# Nanobody side chains at a helical face of Protein C10

A phenylalanine on one helix of Protein C10, from Chironomini midges, marks a nonpolar patch in a site otherwise rich in charged and polar side chains. This site is the target of the nanobody examined here.

Target sequence: MSHSINLETTRSILIDILKAITLPENSKRINDAKSASGKETIKFFQNVFPIVMEIQMQVVTKYGFAGREGLVLYEQLVREFENTDQEIARLREQIRQNYLPPMSSGSSPDILI

Starting nanobody: QVQLVETGGGLVQPGGSLRLSCTASGFKFGYFDDTWYRQAPGKQRELVAVIETRGDRTNYTDSVRGRFTISRDNTKNMVYLQMNSLKPEDTAVYYCNVLFFDSWGQGTQVTVSS

Modelled complex:
């Protein structure tokens, strides 16, 4: 049976992930990994991403997305909503900022017209 | 089953350029952030570059910033690494990988020597 979710459930999952990231035990694990990364920002991703992935897996399991395969399916479904829903995109970006280093835009600057 | 195939490696002199390509079967890159890693002999695999799903945001390890460019073409299901101003310390096997996946291809060897 294929697993699908609606927009409201997707938002709830993203909020639950953010809450889980902020739990003291998880926040400590993430901060310790960041400190161990030294000065190189991309190493911070190497050290932190596995922790955040584990947290996400634990949360999405509660919604029926079990294991690594469940997380992959969840990410595909969220990506579809992110393309058309500004709040989903914002919530997802907040989660990604916990493990992605500051990301650079392409070579072209934004131009307001 | 997900399969990743890296191509474009080779032997090049210092200062030279190579363009690596990554293809996948069994899934579409456009749903996930993608990475390039490298592994020199006797060393652990290290992250080199990351690119977001739409291809408009990237980051790099400091030793390659300004020399390497990660890119993607989601309509062709391809991820690339353009490597310019190559140095001997860039010698390694290069792997593409997809966030959340635990699958690795055979990689492609890059050798930079005079």
């Amino acid at each position: 049976m294929s697993h699908s979710i609606n927009l409201e459930t997707t938002r709830s999952i993203l909020i639950d992930i953010l809450k889980a990231i902020t739990l003291p035990e998880n926040s400590k694990r993430i901060n310790d990994a960041k400190s161990a990364s030294g000065k190189e920002t991309i190493k911070f991703f190497q050290n932190v991403f596995p922790i955040v992935m584990e947290i996400q897996m634990q949360v999405v399991t509660k919604y029926g997305f079990a294991g690594r395969e469940g997380l992959v399916l969840y990410e595909q479904l969220v990506r579809e909503f992110e393309n058309t829903d500004q709040e989903i995109a914002r919530l997802r970006e907040q989660i990604r900022q916990n493990y992605l280093p500051p990301m650079s835009s392409g070579s072209s600057p934004d131009i307001l017209i | 089953q997900v399969q990743l195939v890296e191509t474009g490696g080779g032997l090049v002199q210092p200062g030279g350029s190579l363009r690596l390509s990554c293809t996948a079967s069994g899934f579409k890159f456009g749903y996930f952030d993608d990475t390039w890693y490298r592994q020199a002999p006797g060393k652990q695999r290290e992250l080199v570059a990351v690119i977001e799903t739409r291809g408009d945001r990237t980051n790099y390890t400091d030793s390659v910033r300004g020399r390497f460019t990660i890119s993607r073409d989601n309509t062709k299901n391809m991820v690339y690494l353009q490597m310019n101003s190559l140095k001997p310390e860039d010698t390694a096997v290069y792997y593409c990988n997809v966030l959340f996946f635990d699958s690795w291809g055979q990689g492609t060897q890059v050798t930079v020597s005079s």

All structures and all verdicts on binding here come from computation, and none from experiment. Numbering runs sequentially along each chain and follows no antibody scheme.

In the starting model, the binder's framework residue Leu47 and CDR3 residue Leu99 lie against that phenylalanine, target Phe45. CDR1 meets the target helix bearing Val72 and Gln76, while CDR2 follows the target segment around Met103. Each variant makes one swap in the running best, initially the starting nanobody, and is compared with it.

## CDR2 and the CDR3 phenylalanines

D56H replaces a CDR2 aspartate whose backbone hydrogen-bonds to that of target Gly106. The variant ranks about level with the running best and is not kept. His56 only grazes target Ser107, and the pose shifts, moving binder Val50 from target Met103 to Phe45. The gains and losses may cancel.

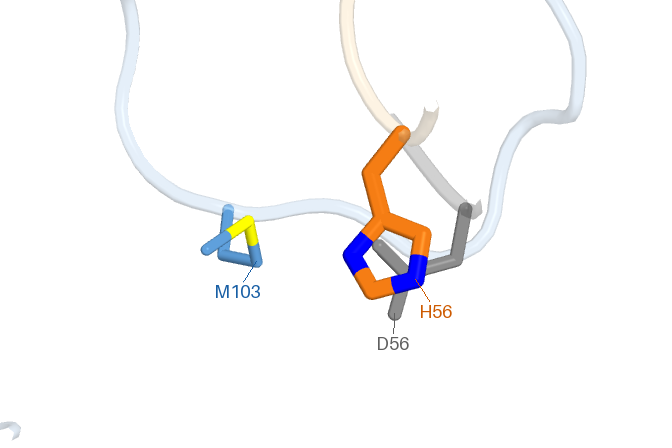
D56H near target Met103, with the old side chain in gray, the new one in orange and the target in blue. Here and below, any dashes link polar atoms that lie close in one sampled model; the text follows the consensus of the predictions, so the two can differ.

F101R puts a positive charge in place of a CDR3 ring that rests on target Val72. The prediction is essentially unchanged, and Phe101 stays. Arg101 forms a salt bridge with target Glu69, but binder Tyr31 loses its hydrogen bond to target Glu80, and binder Asn59 leaves target Pro101 and Pro102. These losses plausibly offset the new charge pair.

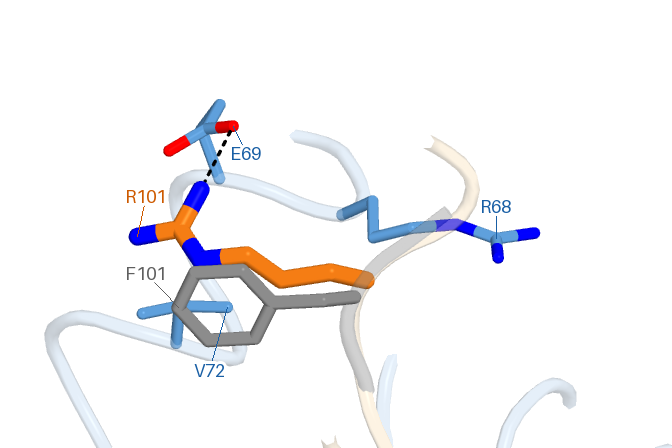
F101R with target Arg68, Glu69 and Val72.

Binder Asn59, in CDR2, lies against target Pro101 and hydrogen-bonds to the backbone of Pro102. Its swap, N59K, ranks far worse. The model finds no reliable placement for this variant, so its contacts cannot be read. A longer, charged side chain may fit poorly where a compact amide meets the target backbone.

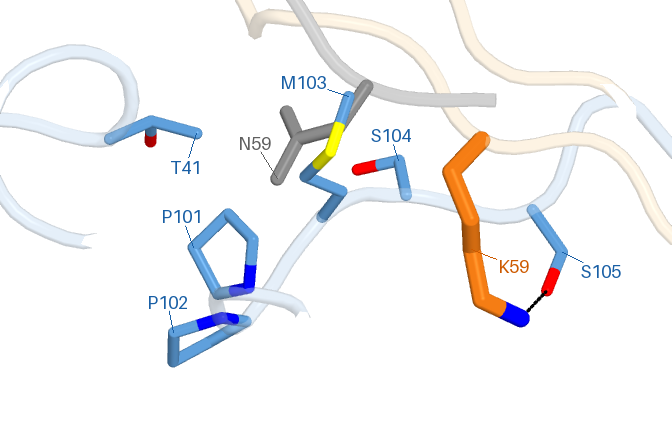
N59K with target Thr41 and the stretch from Pro101 to Ser105.

V50D exchanges a CDR2 valine that touches target Met103 for an aspartate. It underperforms in silico by a wide margin. The bound arrangement is again too uncertain to interpret, though burying a carboxylate among nonpolar side chains would be expected to cost a great deal.

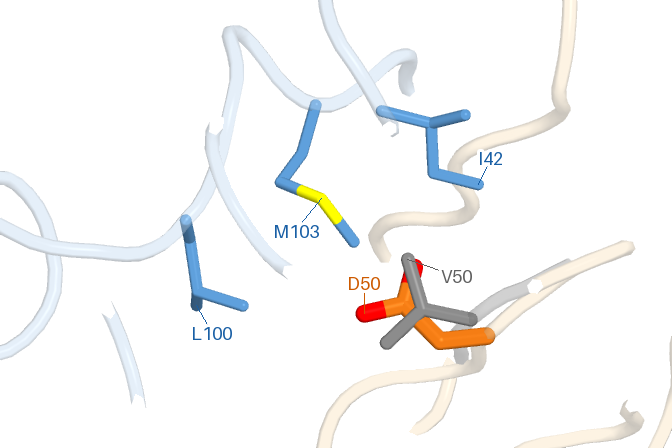
V50D, overlaid on the earlier pose, with target Ile42, Leu100 and Met103.

F100T removes a CDR3 ring that contacts target Phe49, Met53, Leu71 and Glu75, at a position that also makes a backbone hydrogen bond to target Arg68. The variant comes out ahead in the prediction and becomes the running best. Thr100 merely brushes Arg68, but binder Asp33 and Val50 now settle on target Phe45, while CDR2 gives up some contact with target Met103 and Gly106. The bulky ring may have kept the rest of the binder from seating well, despite its own extensive contacts.

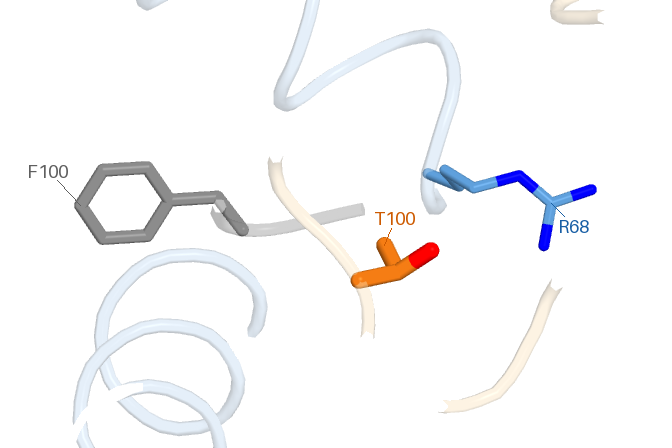
F100T beside target Arg68.

## CDR1

Y31L changes a binder tyrosine that lies along target Gln76 and Arg79. This variant falls far behind in the prediction. Leu31 keeps only the Gln76 contact, and the binder moves on the target. A flat ring probably covers these long polar side chains better than a shorter, branched group can.

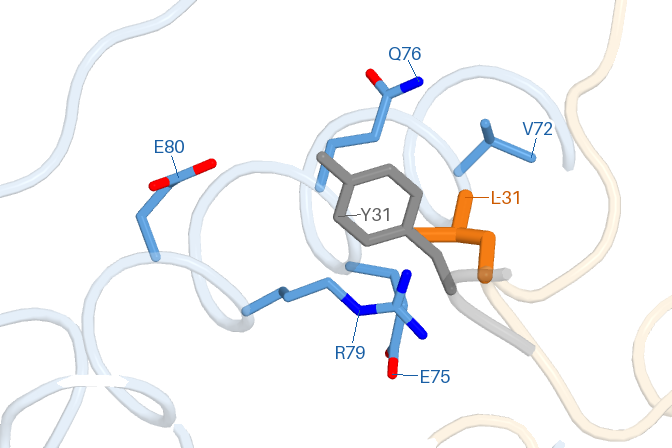
Y31L with target Val72, Glu75, Gln76, Arg79 and Glu80.

G26T adds a side chain at binder Gly26, which has no stable contact with the target. The variant ranks worse. Thr26 finds no partner either, and binder Thr35 loses its contact with target Phe45. The effect seems indirect: glycine allows backbone angles that threonine resists, so the swap may reshape CDR1.

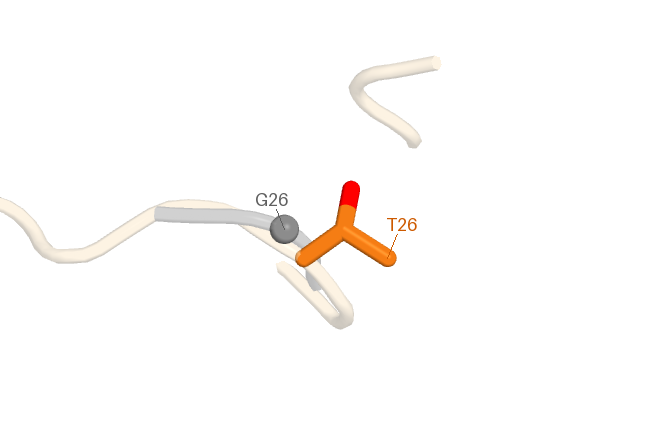
G26T, with no target residue near enough to draw.

## The rim at CDR3 and CDR2

In the running best, binder Phe101 now sits against target Pro50, and F101L trades its ring for a smaller aliphatic group. The variant outperforms in silico and is carried forward along with Thr100. Leu101 lies against target Arg68, while binder Gly30 loses a backbone hydrogen bond to target Arg79. Arginine has a nonpolar stem beneath its charged tip, and leucine may fit that surface well.

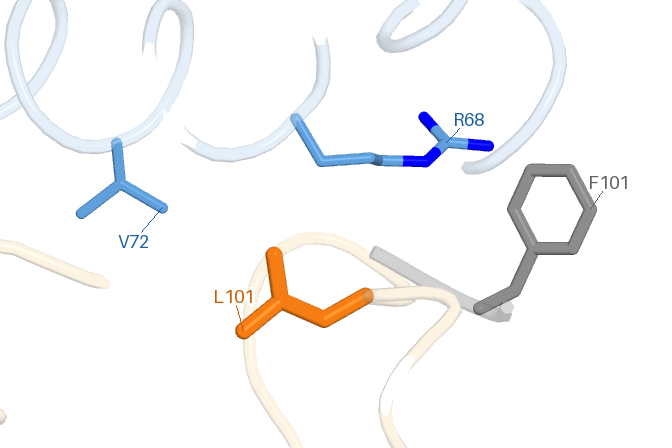
F101L with target Arg68 and Val72.

D56M alters the CDR2 aspartate, which by now has no persistent target contact. It comes out behind in the prediction. Met56 makes only glancing contact with target Pro109, binder Phe27 leaves target Val72, and backbone hydrogen bonds to target Gln76 and Gln46 disappear. The methionine apparently buries too little surface to repay these losses.

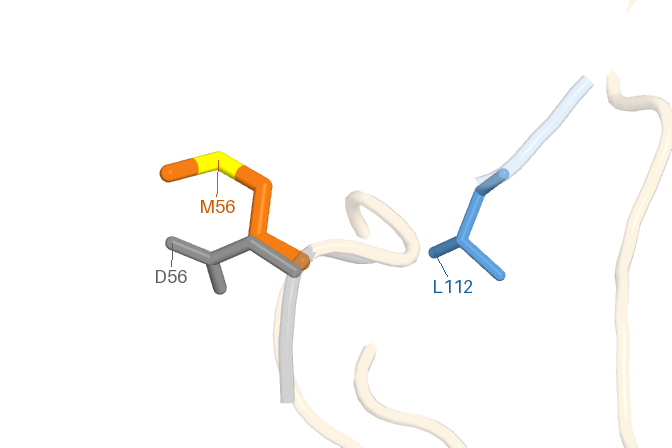
D56M near target Leu112.

L101Y returns a ring to the CDR3 position where leucine rests on target Arg68. The variant underperforms in silico. Tyr101 lies against target Pro50, as phenylalanine did, and binder Glu52 loses touch with target Leu100. Both aromatic residues rank below leucine, which suggests that a ring steers this position to a less favorable spot.

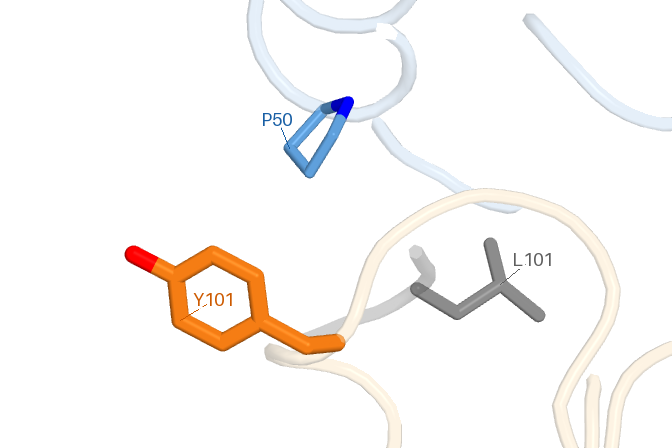
L101Y beside target Pro50.

## The nonpolar patch and the neighboring helix

Binder Thr100 now contacts target Phe49, and T100I keeps its branched shape while making it larger and wholly nonpolar. The variant ranks far worse. Ile100 touches target Leu71 and makes a backbone hydrogen bond to target Arg68, as the original phenylalanine did, while CDR1 loses contacts with target Gln76 and Glu80. A hydrophobic residue here may draw CDR3 toward Leu71 at the expense of CDR1.

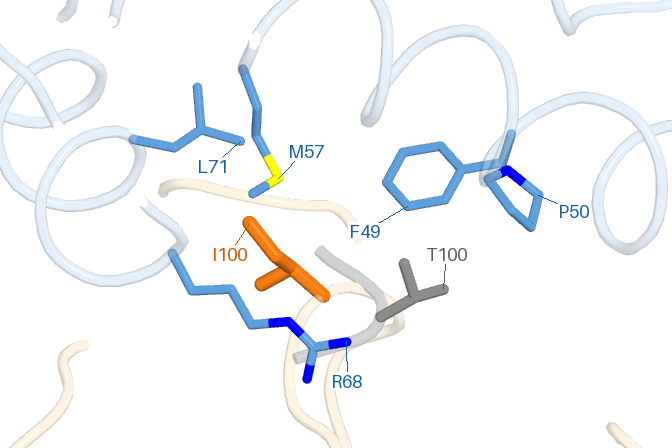
T100I with target Phe49, Pro50, Met57, Arg68 and Leu71.

D33Y places a large ring where a CDR1 aspartate lies against target Phe45. It underperforms heavily in silico. Tyr33 reaches target Phe49 and the pose shifts, taking binder Phe32 from target Gln76 to Met53 and Leu71. Hydrogen bonds to target Gln76 and Glu80 are lost, so the added bulk probably pushes CDR1 out of register.

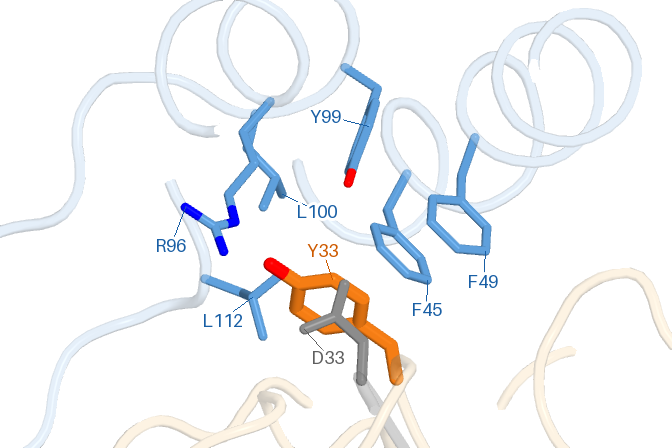
D33Y with target Phe45, Phe49, Arg96, Tyr99, Leu100 and Leu112.

F27S substitutes a small polar residue for a CDR1 phenylalanine that rests on target Val72. The prediction puts it far behind. Ser27 has no lasting target contact, and in the altered pose binder Lys28, Tyr31 and Phe32 lose interactions with target Gln76 or Glu80. The ring likely both covers Val72 and braces the loop.

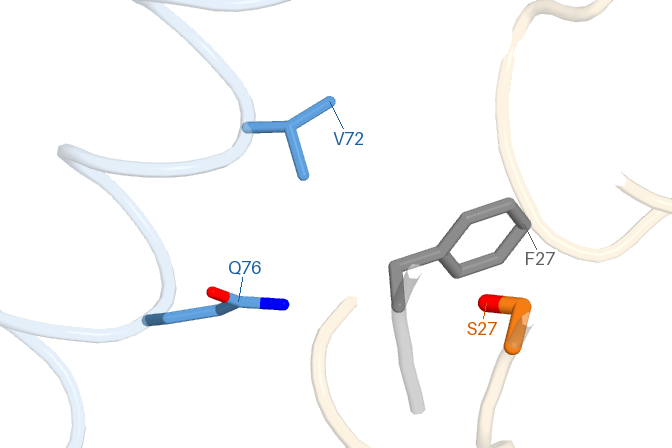
F27S with target Val72 and Gln76.

L99I moves the branch point of a CDR3 side chain nestled among target Leu71, Val72 and Glu75. The variant ranks much worse. Ile99 contacts target Phe49 instead, and binder Lys28 loses its backbone hydrogen bond to target Gln76. Because the two side chains are alike in size and hydrophobicity, shape is the likely cause.

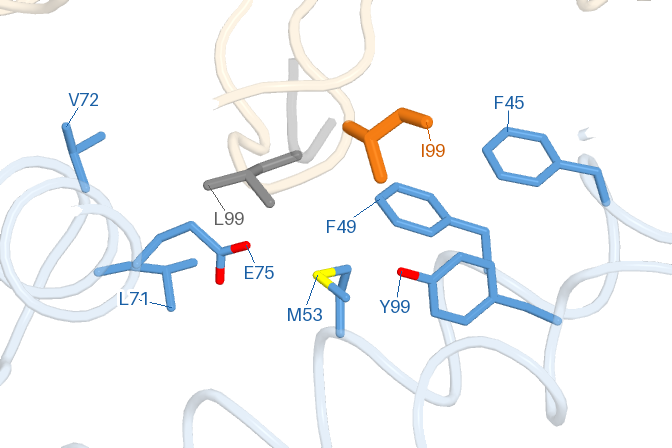
L99I among target residues including Phe49, Leu71, Val72 and Glu75.

D33S shortens and neutralizes the binder aspartate that sits on target Phe45. It comes out far behind in the prediction. Ser33 still touches Phe45, yet the pose changes and CDR1 loses contacts with target Val72, Gln76 and Glu80. With a larger and a smaller replacement both ranking poorly, aspartate's charge or geometry may matter, although its contacts do not show how.

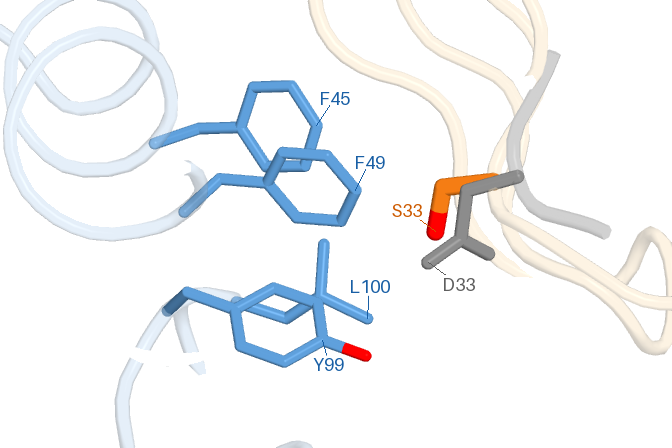
D33S with target Phe45, Phe49, Tyr99 and Leu100.

## Loop positions around the patch

R57Y replaces a CDR2 arginine that hydrogen-bonds to the backbone of target Pro101 and Pro102 and leans on Met103. The variant ranks worse. Tyr57 lies against target Leu100 and Met103 without those bonds, the pose shifts, and CDR1 loses contacts with target Val72 and Gln76. Proline backbones offer only hydrogen-bond acceptors, which probably suits the several donors of arginine.

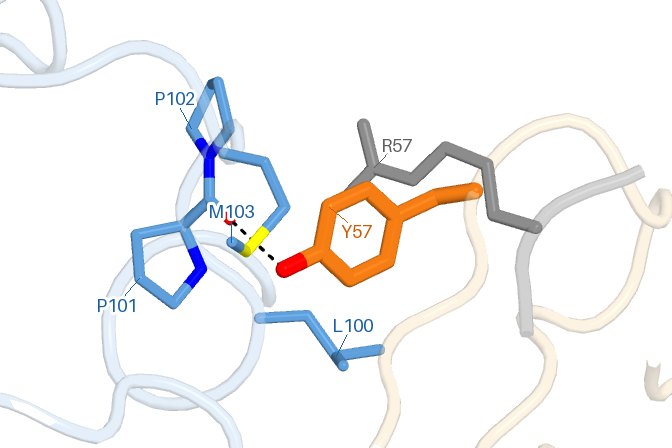
R57Y with target Leu100, Pro101, Pro102 and Met103.

G26I introduces a bulky side chain at the CDR1 glycine, which at this stage just skims target Gln76. It underperforms in silico by a large margin. Ile26 makes no stable target contact, and nearby binder residues lose interactions with target Gln76 and Glu80. Like threonine, isoleucine branches next to the backbone, supporting the inference that this loop needs glycine's freedom or small size.

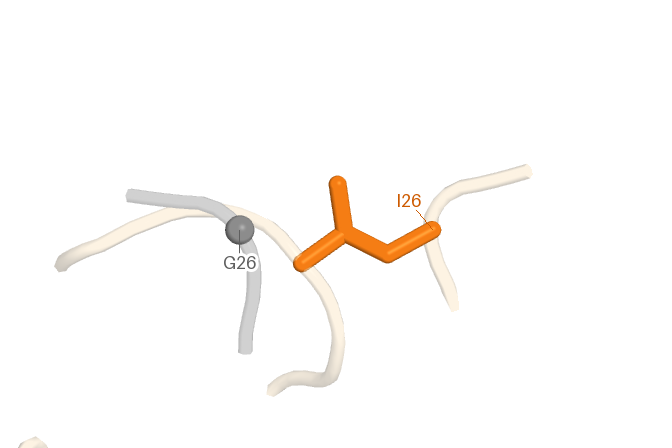
G26I, with no target residue within drawing range.

T100N exchanges the CDR3 threonine on target Phe49 for a small amide. The variant ranks better and becomes the running best. Asn100 keeps the Phe49 contact and adds target Pro50, while binder Arg54 comes to rest on target Arg79 despite their like charges. Across the residues tried at this position, a compact polar side chain appears to let CDR3 sit beside the patch without displacing the other loops.

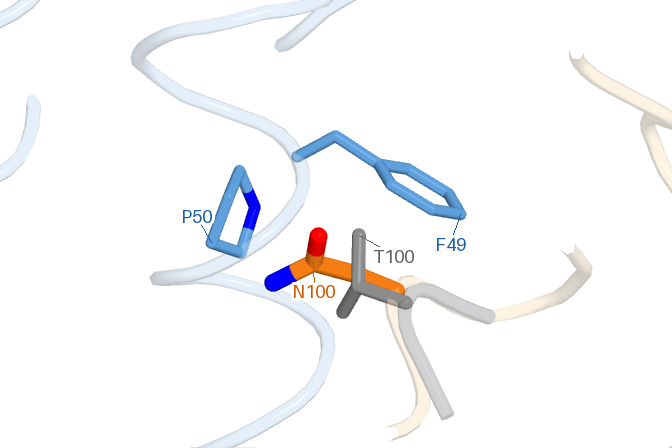
T100N with target Phe49 and Pro50.

## The whole interface

The overall best design carries F101L and F100N, the latter reached by way of threonine. It ranks far better than the starting nanobody, and its interface is predicted with confidence.

Final nanobody: QVQLVETGGGLVQPGGSLRLSCTASGFKFGYFDDTWYRQAPGKQRELVAVIETRGDRTNYTDSVRGRFTISRDNTKNMVYLQMNSLKPEDTAVYYCNVLNLDSWGQGTQVTVSS

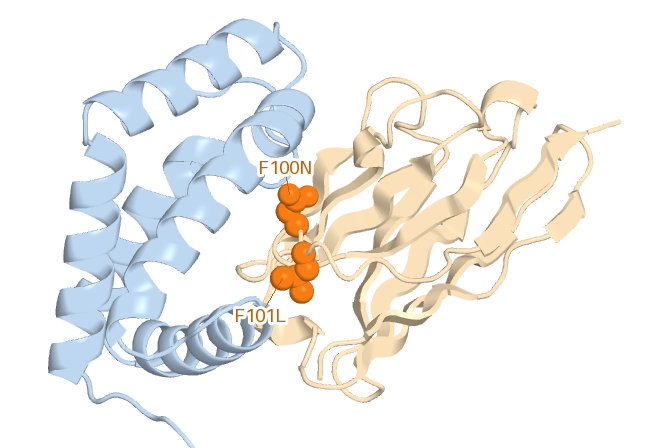
The final complex, with the target in pale blue, the binder in pale orange and the side chains that differ from the start as orange spheres.

In CDR3, the predictions favor fit over bulk. They prefer leucine at binder position 99, against target Met53, Leu71, Val72 and Glu75. Position 100 does best with a small polar residue, especially asparagine, beside target Phe49 and Pro50, and position 101 with leucine against target Arg68.

In CDR1, they favor glycine at 26, an aromatic ring at 27 on target Val72, and tyrosine at 31 along target Gln76, Arg79 and Glu80. Many poorly ranked variants lose contacts with this helix, even when the swap lies in another loop. Target Phe45 is covered by binder Asp33 and Val50, each preferred to the replacements tried, and by the untested Thr35 and Leu47. In CDR2, the favored hydrogen-bonding residues are Arg57, which meets the backbone of target Pro101 and Pro102, and Asn59, which in the final model meets target Thr41.

The predictions disfavor large hydrophobic residues at binder position 100, rings at 33, 57 and 101, and branching next to the backbone at 26 and 99. They also weigh against serine at 27 or 33, leucine at 31, aspartate at 50, methionine at 56 and lysine at 59.